Biochemist: What part of the target does this binder cover? The target is a HigA family addiction module antitoxin from Bacteria, and the binder is an antibody Fv, one heavy-chain and one light-chain variable domain.
Target sequence: MKKLMNVHPGEILSDVIEELGISTYRLAKETHIPASNLYDIIAGKRGITADISVRLGRFFEQSDQFWLNIQNSYEFRK
Starting design: VH: EVQLQQSGPELVKPGASVKISCKASGYTSTYNAMNWVKQSHGKSLEWIGNIITYIDITSYNQKFKGKATLTVDKSSTTAYMELRSLTSEDSAVYYCTRRLGRKSGFDYWGQGTTLTVSS VL: DIVMTQSHKFMSTSVGDRVSITCKASQDVGRRLAWYQQKPGQSPKLLIYSASNRYTGVPDRFTGSGSGTDFTFTISSVQAEDLAVYYCQQYYSAPWTFGGGTKLEIK

Modelled complex:
């Protein structure tokens, strides 16, 4: 059982950027994702879409589906 | 209780590579970053980089890019740091360390691994 | 890179004295500053985080203050076991950087 998969993907994203020492504003600028969308994702108010997953994956040097897979796993849990 | 256990001391020749391990036990090390810090004899501490163990995202101090490679074995909760092309400048004590809270400093440290690069 | 400067490499004191160690950041780090104690042969130990918050189990004789660029770590009544090197460290922006350390010697 993966305890991390019990949390909203936005909380995971928030922890990642905190550990990397970058701000949400900096992330928005570098990924071209509107800052309001990132703040809503981090707050748990918005899910990660395919487009957002592609942009995050390219910034973090991961697959285009990486963040979308995290989102989908969250949706399947009770 | 969280404990970080590092591999033992290394004595190696210039030009070689070494892989230092850091095993976390007690508390979970899910997606929390494992950080690596260098301390040369009689000198300050230098942050090398980190790896976020759940998702394999790494970040490096530019000074250590090309020198250090950080990896993780998720099944055994063990983080690794490989140092390549060793020179006497790489002789130091190396620590793994982490923090539990977003606003905390590094509150858990391994015991340190002494690396001596000698011809 | 944010440079953290501790102006005194060595400080000599006596048991019972008040001692203060300073740390300057080359740019504003807000309150994202920690203080560590490292005794001979040991790993660093976190004493203060967020500039002024004592970590769990840290005696109240250890305090921190400041924000922005100027920070102070104070031991209100030095004990013999406080012989150590003290480091400041910013965690505002990567790379995380440490001060050069201040070695406290007990007369």
């Amino acid at each position: 059982m993966k305890k991390l998969m019990n949390v909203h993907p936005g909380e995971i994203l928030s922890d990642v950027i905190e550990e990397l020492g970058i701000s949400t504003y900096r992330l928005a600028k570098e990924t071209h994702i509107p800052a309001s969308n990132l703040y809503d994702i981090i707050a748990g108010k918005r899910g990660i879409t395919a487009d957002i997953s592609v942009r995050l994956g390219r910034f973090f040097e991961q697959s285009d589906q990486f963040w979308l897979n995290i989102q989908n796993s969250y949706e399947f849990r009770k | 209780e969280v404990q970080l256990q590092q591999s033992g001391p290394e004595l190696v020749k210039p030009g070689a590579s070494v892989k230092i391990s850091c095993k976390a036990s007690g508390y979970t090390s899910t997606y929390n970053a494992m950080n690596w810090v260098k301390q040369s004899h009689g000198k300050s501490l230098e942050w090398i980089g980190n790896i976020i163990t759940y998702i394999d995202i790494t970040s490096y101090n530019q000074k250590f890019k090309g020198k250090a490679t950080l990896t993780v074995d998720k099944s055994s909760t063990t983080a690794y740091m490989e140092l390549r092309s060793l020179t006497s400048e790489d002789s130091a004590v190396y620590y793994c360390t982490r923090r539990l809270g977003r606003k905390s400093g590094f509150d858990y440290w391994g015991q340190g691994t002494t690396l001596t690069v000698s011809s | 890179d944010i440079v953290m400067t501790q102006s005194h490499k060595f400080m000599s004191t006596s048991v019972g004295d008040r001692v203060s160690i300073t740390c300057k950041a080359s740019q504003d780090v807000g309150r994202r500053l920690a203080w560590y104690q490292q005794k001979p042969g040991q790993s660093p130990k976190l004493l203060i985080y967020s500039a002024s918050n004592r970590y769990t189990g840290v005696p109240d004789r250890f305090t921190g203050s400041g924000s922005g660029t100027d920070f102070t770590f104070t031991i209100s009544s030095v004990q013999a076991e406080d012989l150590a090197v003290y480091y400041c460290q910013q965690y505002y922006s990567a790379p995380w950087t440490f001060g050069g350390g201040t070695k406290l010697e007990i007369k």

Structural biologist: It covers a mostly helical face with two characters. One part is greasy: Leu4, Val16, Leu20, Phe60, Phe66 and Trp67. The other is acidic: Glu11, Asp15, Glu18 and Glu19. A loop at Gly21 and Ile22 borders them. In the starting model, heavy-chain CDR-H2 lies along the greasy part, heavy-chain Arg99 and Arg102 and light-chain Arg32 form salt bridges with the acids, and light-chain Trp96 sits against Leu20 and Gly21. Residues are numbered straight along each chain, not by an antibody scheme. Every structure and every binding outcome we discuss is computed, not measured.

Biochemist: Real talk, is heavy-chain I52F/S59E/R99P bad news for binding? The first two positions are in CDR-H2, the third in CDR-H3.

Structural biologist: Yes, predicted binding suffers badly, so the starting design remains the running best. There, Ile52 packs against the target's Val16, Glu19 and Leu20, Ser59 just reaches Leu20, and Arg99 forms salt bridges with Glu18 and Glu19. The mutant can't be placed with confidence, so its new contacts can't be read. Proline at 99 does remove a positive charge facing two acids, which may contribute, but the three mutations can't be separated.

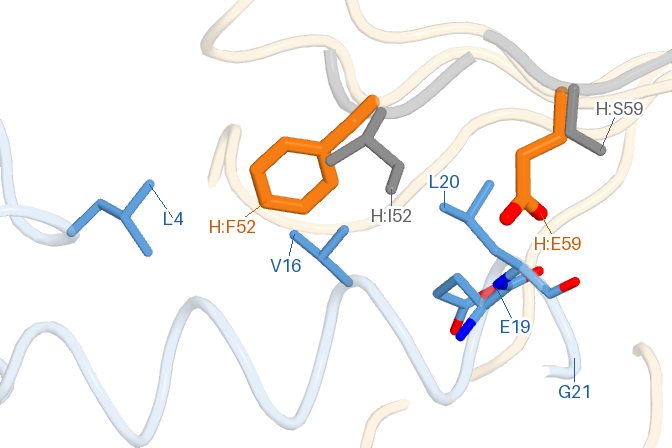
Heavy-chain I52F and S59E laid onto the earlier design's pose, near target residues Leu4, Val16, Glu19, Leu20 and Gly21, with old side chains gray, new ones orange and the target's residues blue. Only one of the repeated predictions is pictured each time, with dashes for its possible hydrogen bonds; the text counts only contacts that most of the models share.

Biochemist: Would you be able to tell me whether heavy-chain S29D/R102K with light-chain S93E damages the interface? That touches CDR-H1, CDR-H3 and CDR-L3.

Structural biologist: No, it likely benefits binding, by the predictions, and this mutant becomes the running best. Arg102 hydrogen-bonds to Ser14 and the backbone of Glu11, and forms a salt bridge with Asp15. Lys102 gives up the hydrogen bonds but keeps the salt bridge and still packs against Glu18, presumably because it keeps the positive charge. Asp29 has no steady target contact, and Glu93 only grazes Gly21, as Ser93 does. Next door, light-chain Ala94 now pairs backbone to backbone with Gly21. The gain belongs to the set, not to any one mutation.

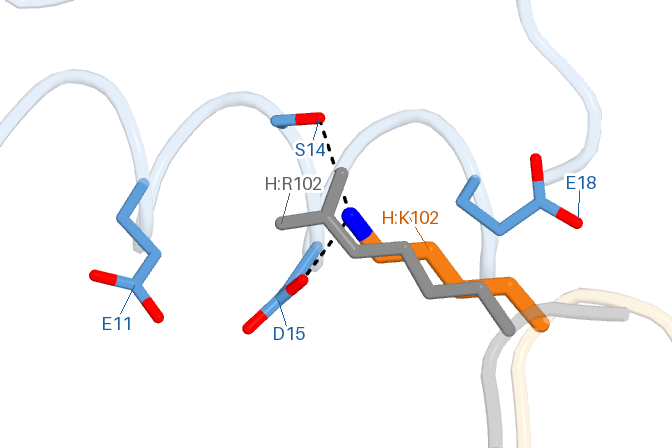
Heavy-chain R102K, with target residues Glu11, Ser14, Asp15 and Glu18.

Biochemist: Does heavy-chain Y31R/D56H with light-chain A94S improve binding, or is it a liability? These sit in CDR-H1, CDR-H2 and CDR-L3.

Structural biologist: It improves predicted binding, and it's the new running best. Tyr31 rests on Asp15, while Arg31 forms salt bridges with both Glu11 and Asp15, a natural fit for a positive side chain on an acidic patch. His56 brushes Gln62 much as Asp56 does. Ser94 keeps the backbone pairing with Gly21 and adds a side-chain hydrogen bond to the backbone of Leu20. Heavy-chain Asn32 and the backbone of Ala33 also pick up hydrogen bonds to Glu19. Again, the credit is shared.

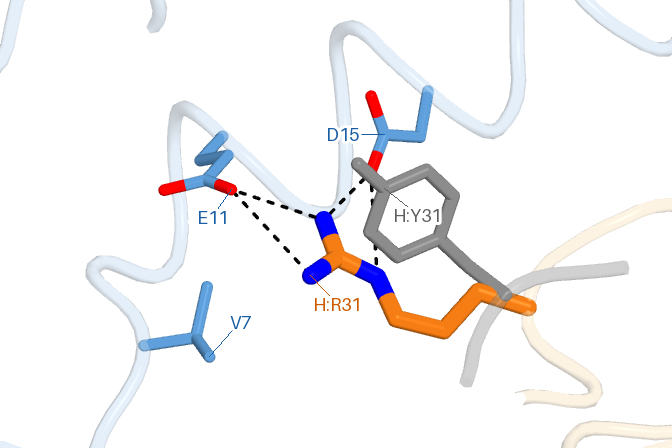
Heavy-chain Y31R, with target residues Val7, Glu11 and Asp15.

Biochemist: Judge the heavy-chain K103G mutant, a single mutation in CDR-H3: does binding to the target drop?

Structural biologist: No, it holds steady in the predictions, and the running best is kept as it is. Lys103 has only a glancing contact with Glu18. Gly103 has no side chain to offer, but its backbone hydrogen-bonds to Glu18. As this is the only mutation, it suggests that the lysine's charge counts for little here.

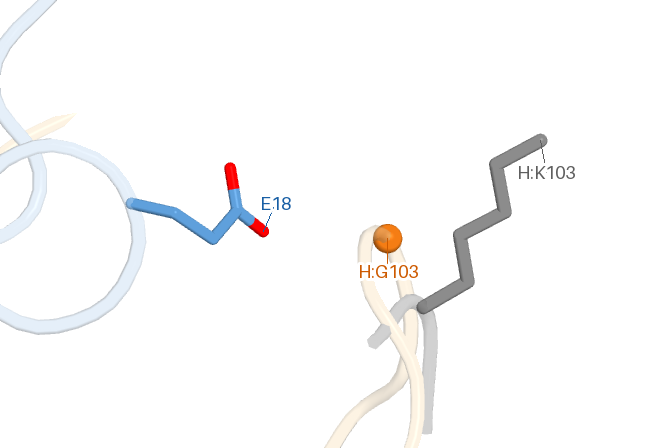
Heavy-chain K103G, with target residue Glu18.

Biochemist: Is heavy-chain K102R with light-chain S94A something I'd regret ordering, binding-wise?

Structural biologist: Not really; predicted binding is about unchanged, so the running best keeps Lys102 and Ser94. In that design Lys102 merely skims Glu18. Arg102 does visibly more: it forms a salt bridge with Asp15, packs against Glu18, and hydrogen-bonds to Ser14's side chain and backbone. Ala94 keeps the backbone pairing with Gly21 but has no polar side chain to hydrogen-bond to Leu20's backbone. A gain and a loss may be cancelling out, though the pair can't tell us.

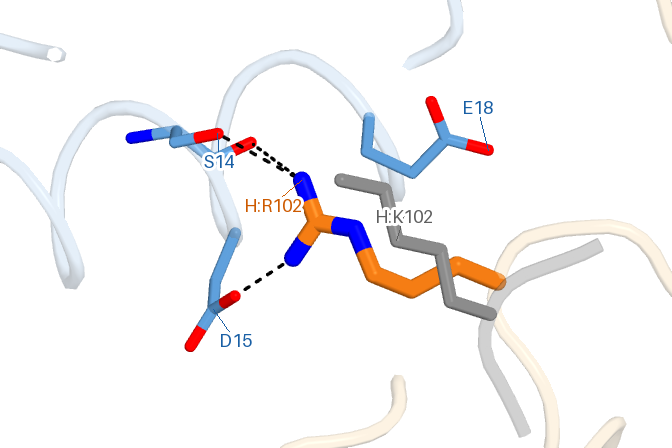
Heavy-chain K102R, with target residues Ser14, Asp15 and Glu18.

Biochemist: Real talk, is light-chain W96F bad news for binding? It's a lone mutation in CDR-L3.

Structural biologist: No, good news: predicted binding rises, and this mutant becomes the running best. Trp96 packs against Leu20 and Gly21, whereas Phe96 keeps only Gly21. The contact list therefore doesn't explain the gain. A smaller ring may simply fit better beside the loop, but that's a guess. The credit, at least, is clear, because nothing else changes.

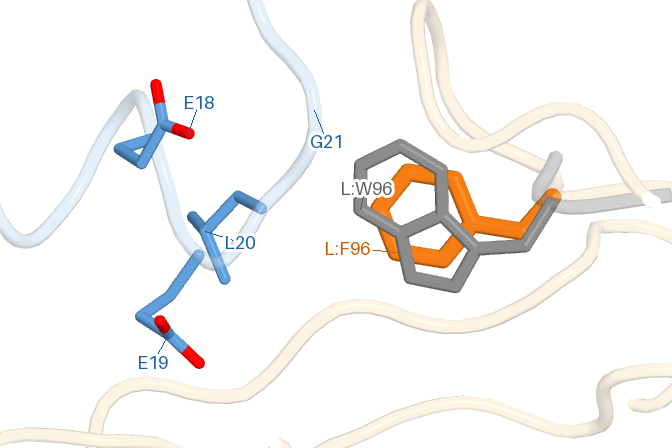
Light-chain W96F, with target residues Glu18, Glu19, Leu20 and Gly21.

Biochemist: Would you be able to tell me whether heavy-chain N32D/I57V with light-chain S94T damages the interface? That's CDR-H1, CDR-H2 and CDR-L3.

Structural biologist: Yes, binding likely suffers, according to the model, and the running best stands. Asn32 hydrogen-bonds to Glu19, but Asp32 puts a second negative charge beside it, and that repulsion is the likeliest culprit. Val57 still touches Phe60 and Gln62 but loses Val16 and Phe66. Thr94 keeps the hydrogen bond to Leu20's backbone and loses the pairing with Gly21. Ala33 also loses its backbone hydrogen bond to Glu19, while Tyr54 gains a contact with Ile12. The three mutations aren't tested apart.

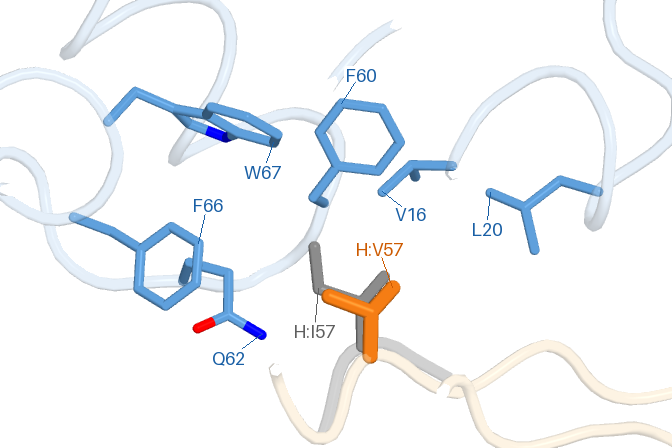
Heavy-chain I57V, with target residues Val16, Leu20, Phe60, Gln62, Phe66 and Trp67.

Biochemist: Does heavy-chain Y54L/I55L with light-chain S94E improve binding, or is it a liability? The heavy-chain pair is in CDR-H2.

Structural biologist: It's a liability, and a large one by prediction; the running best doesn't change. Oddly, the greasy contacts survive: Leu54 stays on Leu4, and Leu55 holds Leu4 and adds Phe66. At light-chain 94, though, glutamate packs on Leu20 and loses both of serine's hydrogen bonds, to the backbones of Leu20 and Gly21. Ser59 also loses its contact with Leu20. The lost hydrogen bonds may matter, but they hardly account for so big a drop.

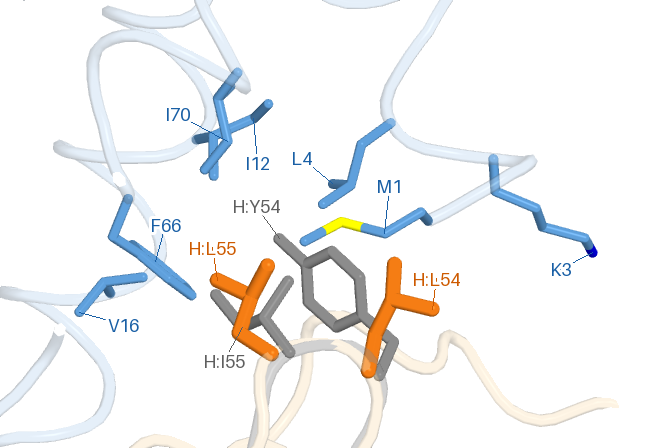
Heavy-chain Y54L and I55L, with target residues Met1, Lys3, Leu4, Ile12, Val16, Phe66 and Ile70.

Biochemist: Judge the heavy-chain I52L/S59P/R99Y mutant: does binding to the target drop?

Structural biologist: Yes, it drops far in the predictions, and the running best holds its place. Leu52 keeps all of Ile52's partners, Val16, Glu19 and Leu20, and Pro59 stays on Leu20. The visible loss is at 99, where arginine forms a salt bridge with Glu19 and hydrogen-bonds to Glu18's backbone, while tyrosine only grazes the two acids. An uncharged ring can't replace that salt bridge, which is a plausible reason. Asn32 and Ala33 also lose their hydrogen bonds to Glu19, though Lys102 now packs on Glu18.

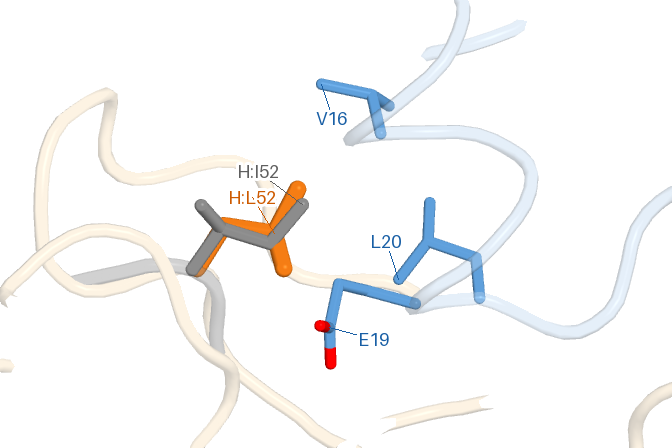
Heavy-chain I52L, with target residues Val16, Glu19 and Leu20.

Biochemist: Is heavy-chain I52P with light-chain R32I/S94A something I'd regret ordering, binding-wise? Arg32 is in CDR-L1.

Structural biologist: Probably; predicted binding gets much worse, and the running best is retained. Pro52 loses every steady contact that Ile52 has with Val16, Glu19 and Leu20. Ile32 can't form arginine's salt bridge with Glu18, since it carries no charge. Ala94 is left skimming Leu20 and Gly21, without serine's hydrogen bonds. Ala33 loses its backbone hydrogen bond to Glu19. New contacts from Tyr54 to Ile12 and from Lys103's backbone to Glu18 don't make up for this. Which loss weighs most is unresolved.

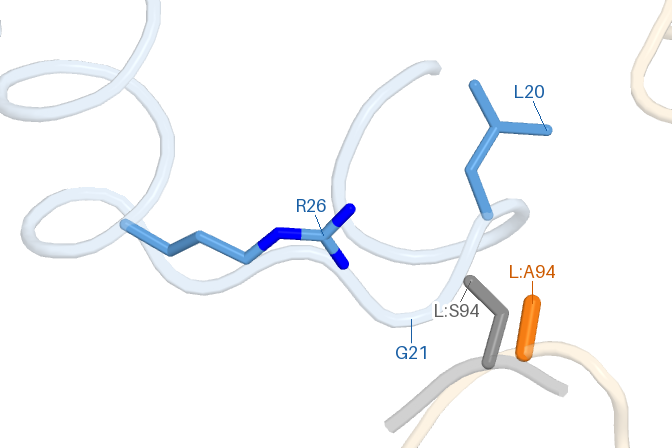
Light-chain S94A, with target residues Leu20, Gly21 and Arg26.

Biochemist: Real talk, is heavy-chain S59P with light-chain F96L bad news for binding?

Structural biologist: Yes, the model has binding suffering heavily, and the running best carries on unchanged. Pro59 still sits on Leu20. Leu96 only skims Leu20 and Gly21, where Phe96 packs firmly on Gly21, so losing the aromatic ring may hurt. Around them, Asn32 and Ala33 lose their hydrogen bonds to Glu19, and Ile52 loses Leu20. Light-chain Glu93 gains a salt bridge with Arg26 and a backbone pairing with Gly21, yet the mutant still falls. Either mutation could be responsible.

Biochemist: Would you be able to tell me whether heavy-chain Y54W/I55V with light-chain S94H damages the interface?

Structural biologist: Yes, binding likely suffers, and the predicted loss is large; the running best stays put. Trp54 leaves Leu4 for Ile12, and Val55 leaves Leu4 for Phe66, so that end of CDR-H2 no longer covers Leu4. His94 trades serine's hydrogen bonds to the backbones of Leu20 and Gly21 for one to Arg26. Tryptophan's extra bulk may be what moves residue 54 off Leu4, but the three mutations come together.

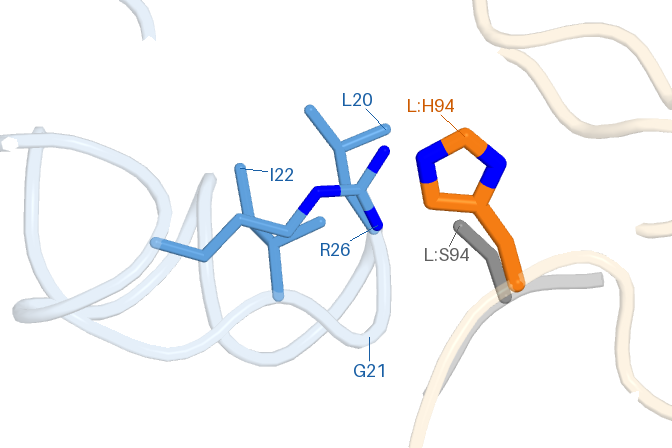
Light-chain S94H, with target residues Leu20, Gly21, Ile22 and Arg26.

Biochemist: Does heavy-chain D29P/S59T with light-chain F96W improve binding, or is it a liability?

Structural biologist: It's a liability in the predictions, so the running best keeps Asp29, Ser59 and Phe96. In that design Asp29 has a salt bridge with Lys3. Proline has no charge to offer and barely meets that lysine, a likely part of the loss. Thr59 stays on Leu20. Trp96 regains Leu20 alongside Gly21, and the mutant is still worse, in keeping with the earlier result for tryptophan against phenylalanine. Ala33's backbone hydrogen bond to Glu19 goes too.

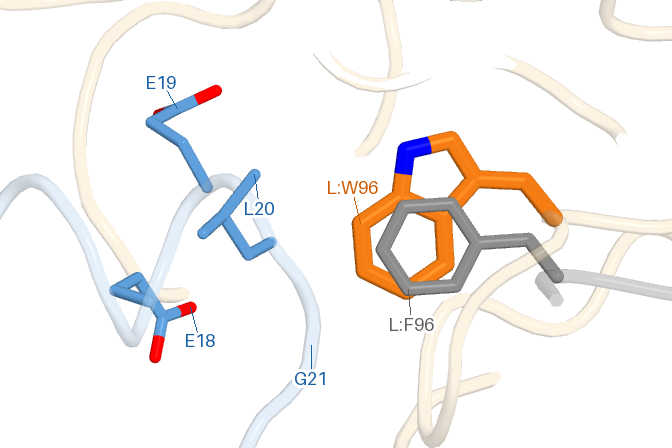
Light-chain F96W, with target residues Glu18, Glu19, Leu20 and Gly21.

Biochemist: Judge the heavy-chain N50T/S59R mutant, both in CDR-H2: does binding to the target drop?

Structural biologist: No, it climbs in the predictions, and this mutant is the new running best. Asn50 hydrogen-bonds to Glu19's backbone; Thr50 gives that up and packs on Leu20. Ser59 touches only Leu20, while Arg59 covers Leu20 and Ile22, perhaps because its side chain is so much longer. Asn32 and Ala33 lose their hydrogen bonds to Glu19, and Arg31 adds a contact with Val7. The two mutations share the credit.

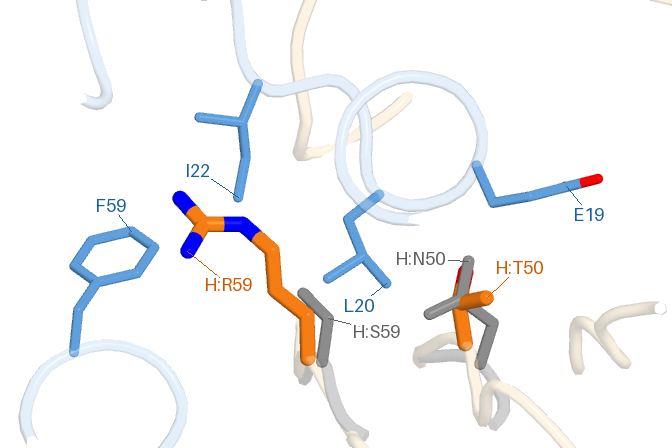
Heavy-chain N50T and S59R, with target residues Glu19, Leu20, Ile22 and Phe59.

Biochemist: Is heavy-chain I57T/R59H something I'd regret ordering, binding-wise?

Structural biologist: Probably; predicted binding gets worse, and the running best keeps Ile57 and Arg59. Ile57 packs on Phe60 and Gln62, and Thr57 holds only Phe60. His59 keeps both of arginine's partners, Leu20 and Ile22. Ile55 even gains a backbone hydrogen bond to Gln62. The more polar threonine may suit this greasy spot less well than isoleucine, though histidine isn't ruled out as the cause.

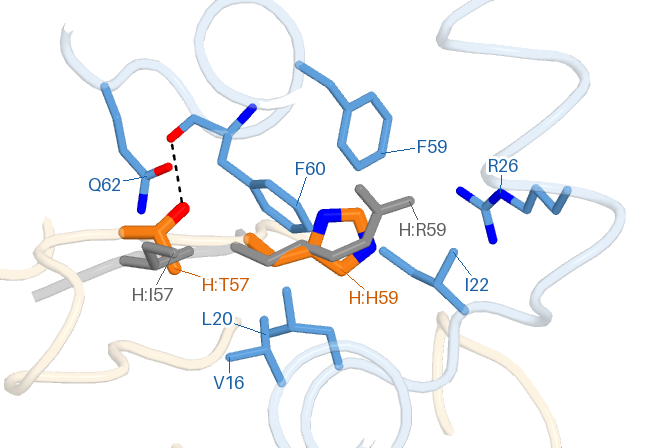
Heavy-chain I57T and R59H, with target residues Val16, Leu20, Ile22, Arg26, Phe59, Phe60 and Gln62.

Biochemist: Real talk, is heavy-chain Y54H/R59L with light-chain S94R bad news for binding?

Structural biologist: Yes, predicted binding suffers severely, and the running best is untouched. The whole pose shifts. His54 only brushes Leu4 and Ile12, Leu59 swaps Ile22 for Phe60, and Arg94 grazes Leu20 and Phe59 without serine's hydrogen bonds. Elsewhere, Lys102 loses its salt bridge with Asp15, Phe96 loses Gly21, and Ile52 loses Glu19. A long arginine in place of a small serine may crowd the light-chain edge, but the shift can't be pinned on one mutation.

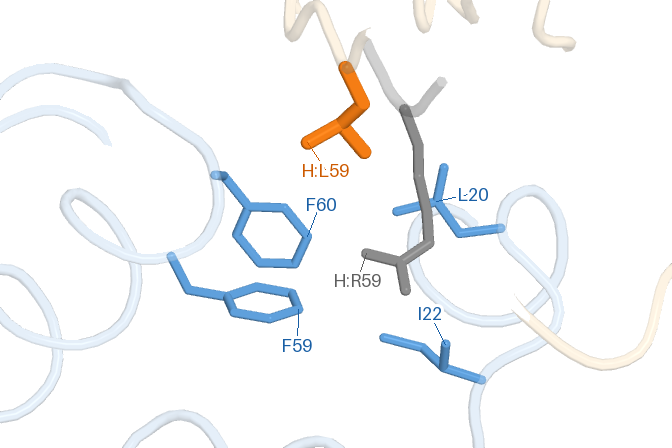
Heavy-chain R59L, with target residues Leu20, Ile22, Phe59 and Phe60.

Biochemist: Would you be able to tell me whether heavy-chain T30W/T50Y/R59W damages the interface? That's one position in CDR-H1 and two in CDR-H2.

Structural biologist: Yes, binding likely suffers, with a large predicted drop, and the running best remains. The new rings find plenty to touch: Trp30 moves from Lys3 to Leu4, Val7 and Ile12, Tyr50 meets Glu19 and Leu20, and Trp59 reaches Leu20, Phe59 and Phe60. But Ile52 loses Glu19 and Leu20, and Arg31 loses Val7. Three bulky aromatics may be crowding out side chains that already fit. More contact isn't automatically better.

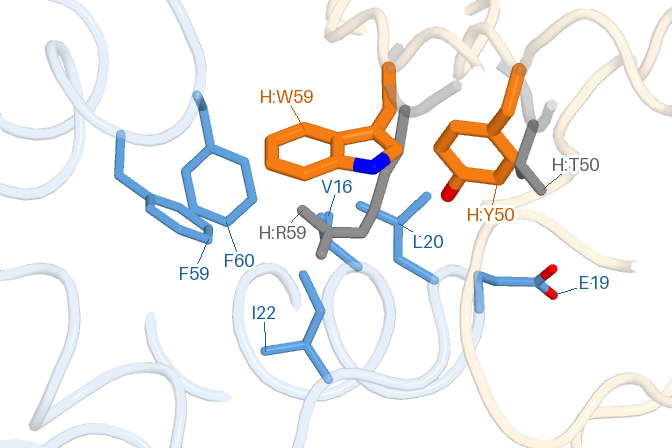
Heavy-chain T50Y and R59W, with target residues Val16, Glu19, Leu20, Ile22, Phe59 and Phe60.

Biochemist: Does heavy-chain R59S with light-chain Y92N/S94A improve binding, or is it a liability?

Structural biologist: It's a liability by prediction, and the running best still stands. Ser59 holds Leu20 but is too short to keep arginine's contact with Ile22, which may be part of the cost. Asn92 grazes Gly21 just as Tyr92 does. Ala94 keeps the backbone pairing with Gly21 and loses the hydrogen bond to Leu20's backbone. Ile52 also loses Val16, while Lys102 gains Glu18.

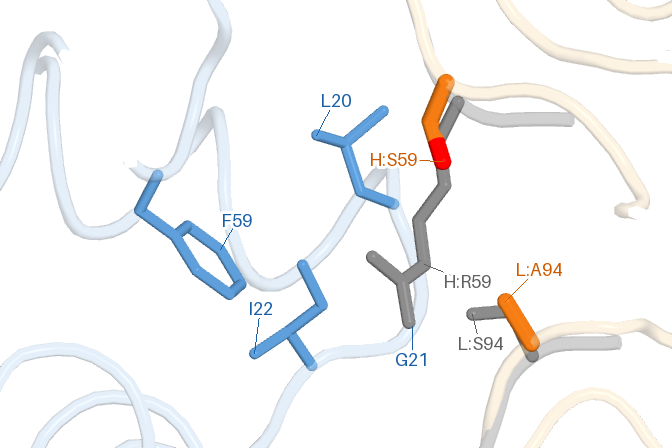
Heavy-chain R59S and light-chain S94A, with target residues Leu20, Gly21, Ile22 and Phe59.

Biochemist: So which design comes out on top overall?

Structural biologist: The heavy-chain N50T/S59R mutant, which also carries heavy-chain S29D/Y31R/D56H/R102K and light-chain S93E/A94S/W96F from the earlier steps. Its predicted binding is far better than the starting design's, and its modelled interface is confident.
Final design: VH: EVQLQQSGPELVKPGASVKISCKASGYTDTRNAMNWVKQSHGKSLEWIGTIITYIHITRYNQKFKGKATLTVDKSSTTAYMELRSLTSEDSAVYYCTRRLGKKSGFDYWGQGTTLTVSS VL: DIVMTQSHKFMSTSVGDRVSITCKASQDVGRRLAWYQQKPGQSPKLLIYSASNRYTGVPDRFTGSGSGTDFTFTISSVQAEDLAVYYCQQYYESPFTFGGGTKLEIK

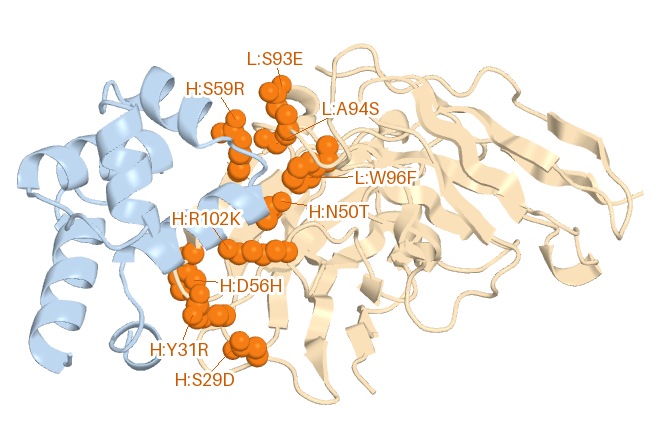
The whole final complex, target pale blue and binder pale orange, with the side chains that differ from the start as orange spheres.

Biochemist: What does this target want from a binder, then?

Structural biologist: The predictions favor matching its two characters. Against the acids, they favor positive side chains: heavy-chain Arg31 for Glu11 and Asp15, heavy-chain Arg99 and light-chain Arg32 for Glu18 and its surroundings, and lysine or arginine at heavy-chain 102. Heavy-chain 103 looks tolerant. Avoid adding a negative charge beside Glu19, as Asp32 does.

Against the greasy part, they favor Ile52, Tyr54, Ile55 and Ile57 in heavy-chain CDR-H2. Every substitution tried at those four positions lowers predicted binding, though always in company with others. Thr50 and Arg59 do well as a pair, and each replacement of Arg59 comes in a weaker mutant. Proline appears only in losing sets, at 29, 52, 59 and 99, so it's a poor bet there. So are big aromatics at 30, 50 and 59, with the same caveat.

At the Gly21 loop, light-chain 96 favors phenylalanine, and its advantage over tryptophan is the clearest lesson here because it's tested alone. Light-chain 94 favors a small side chain that can hydrogen-bond, such as serine. Alanine may be tolerated, since one mutant carrying it breaks even, but the larger residues tried there all come in weaker sets.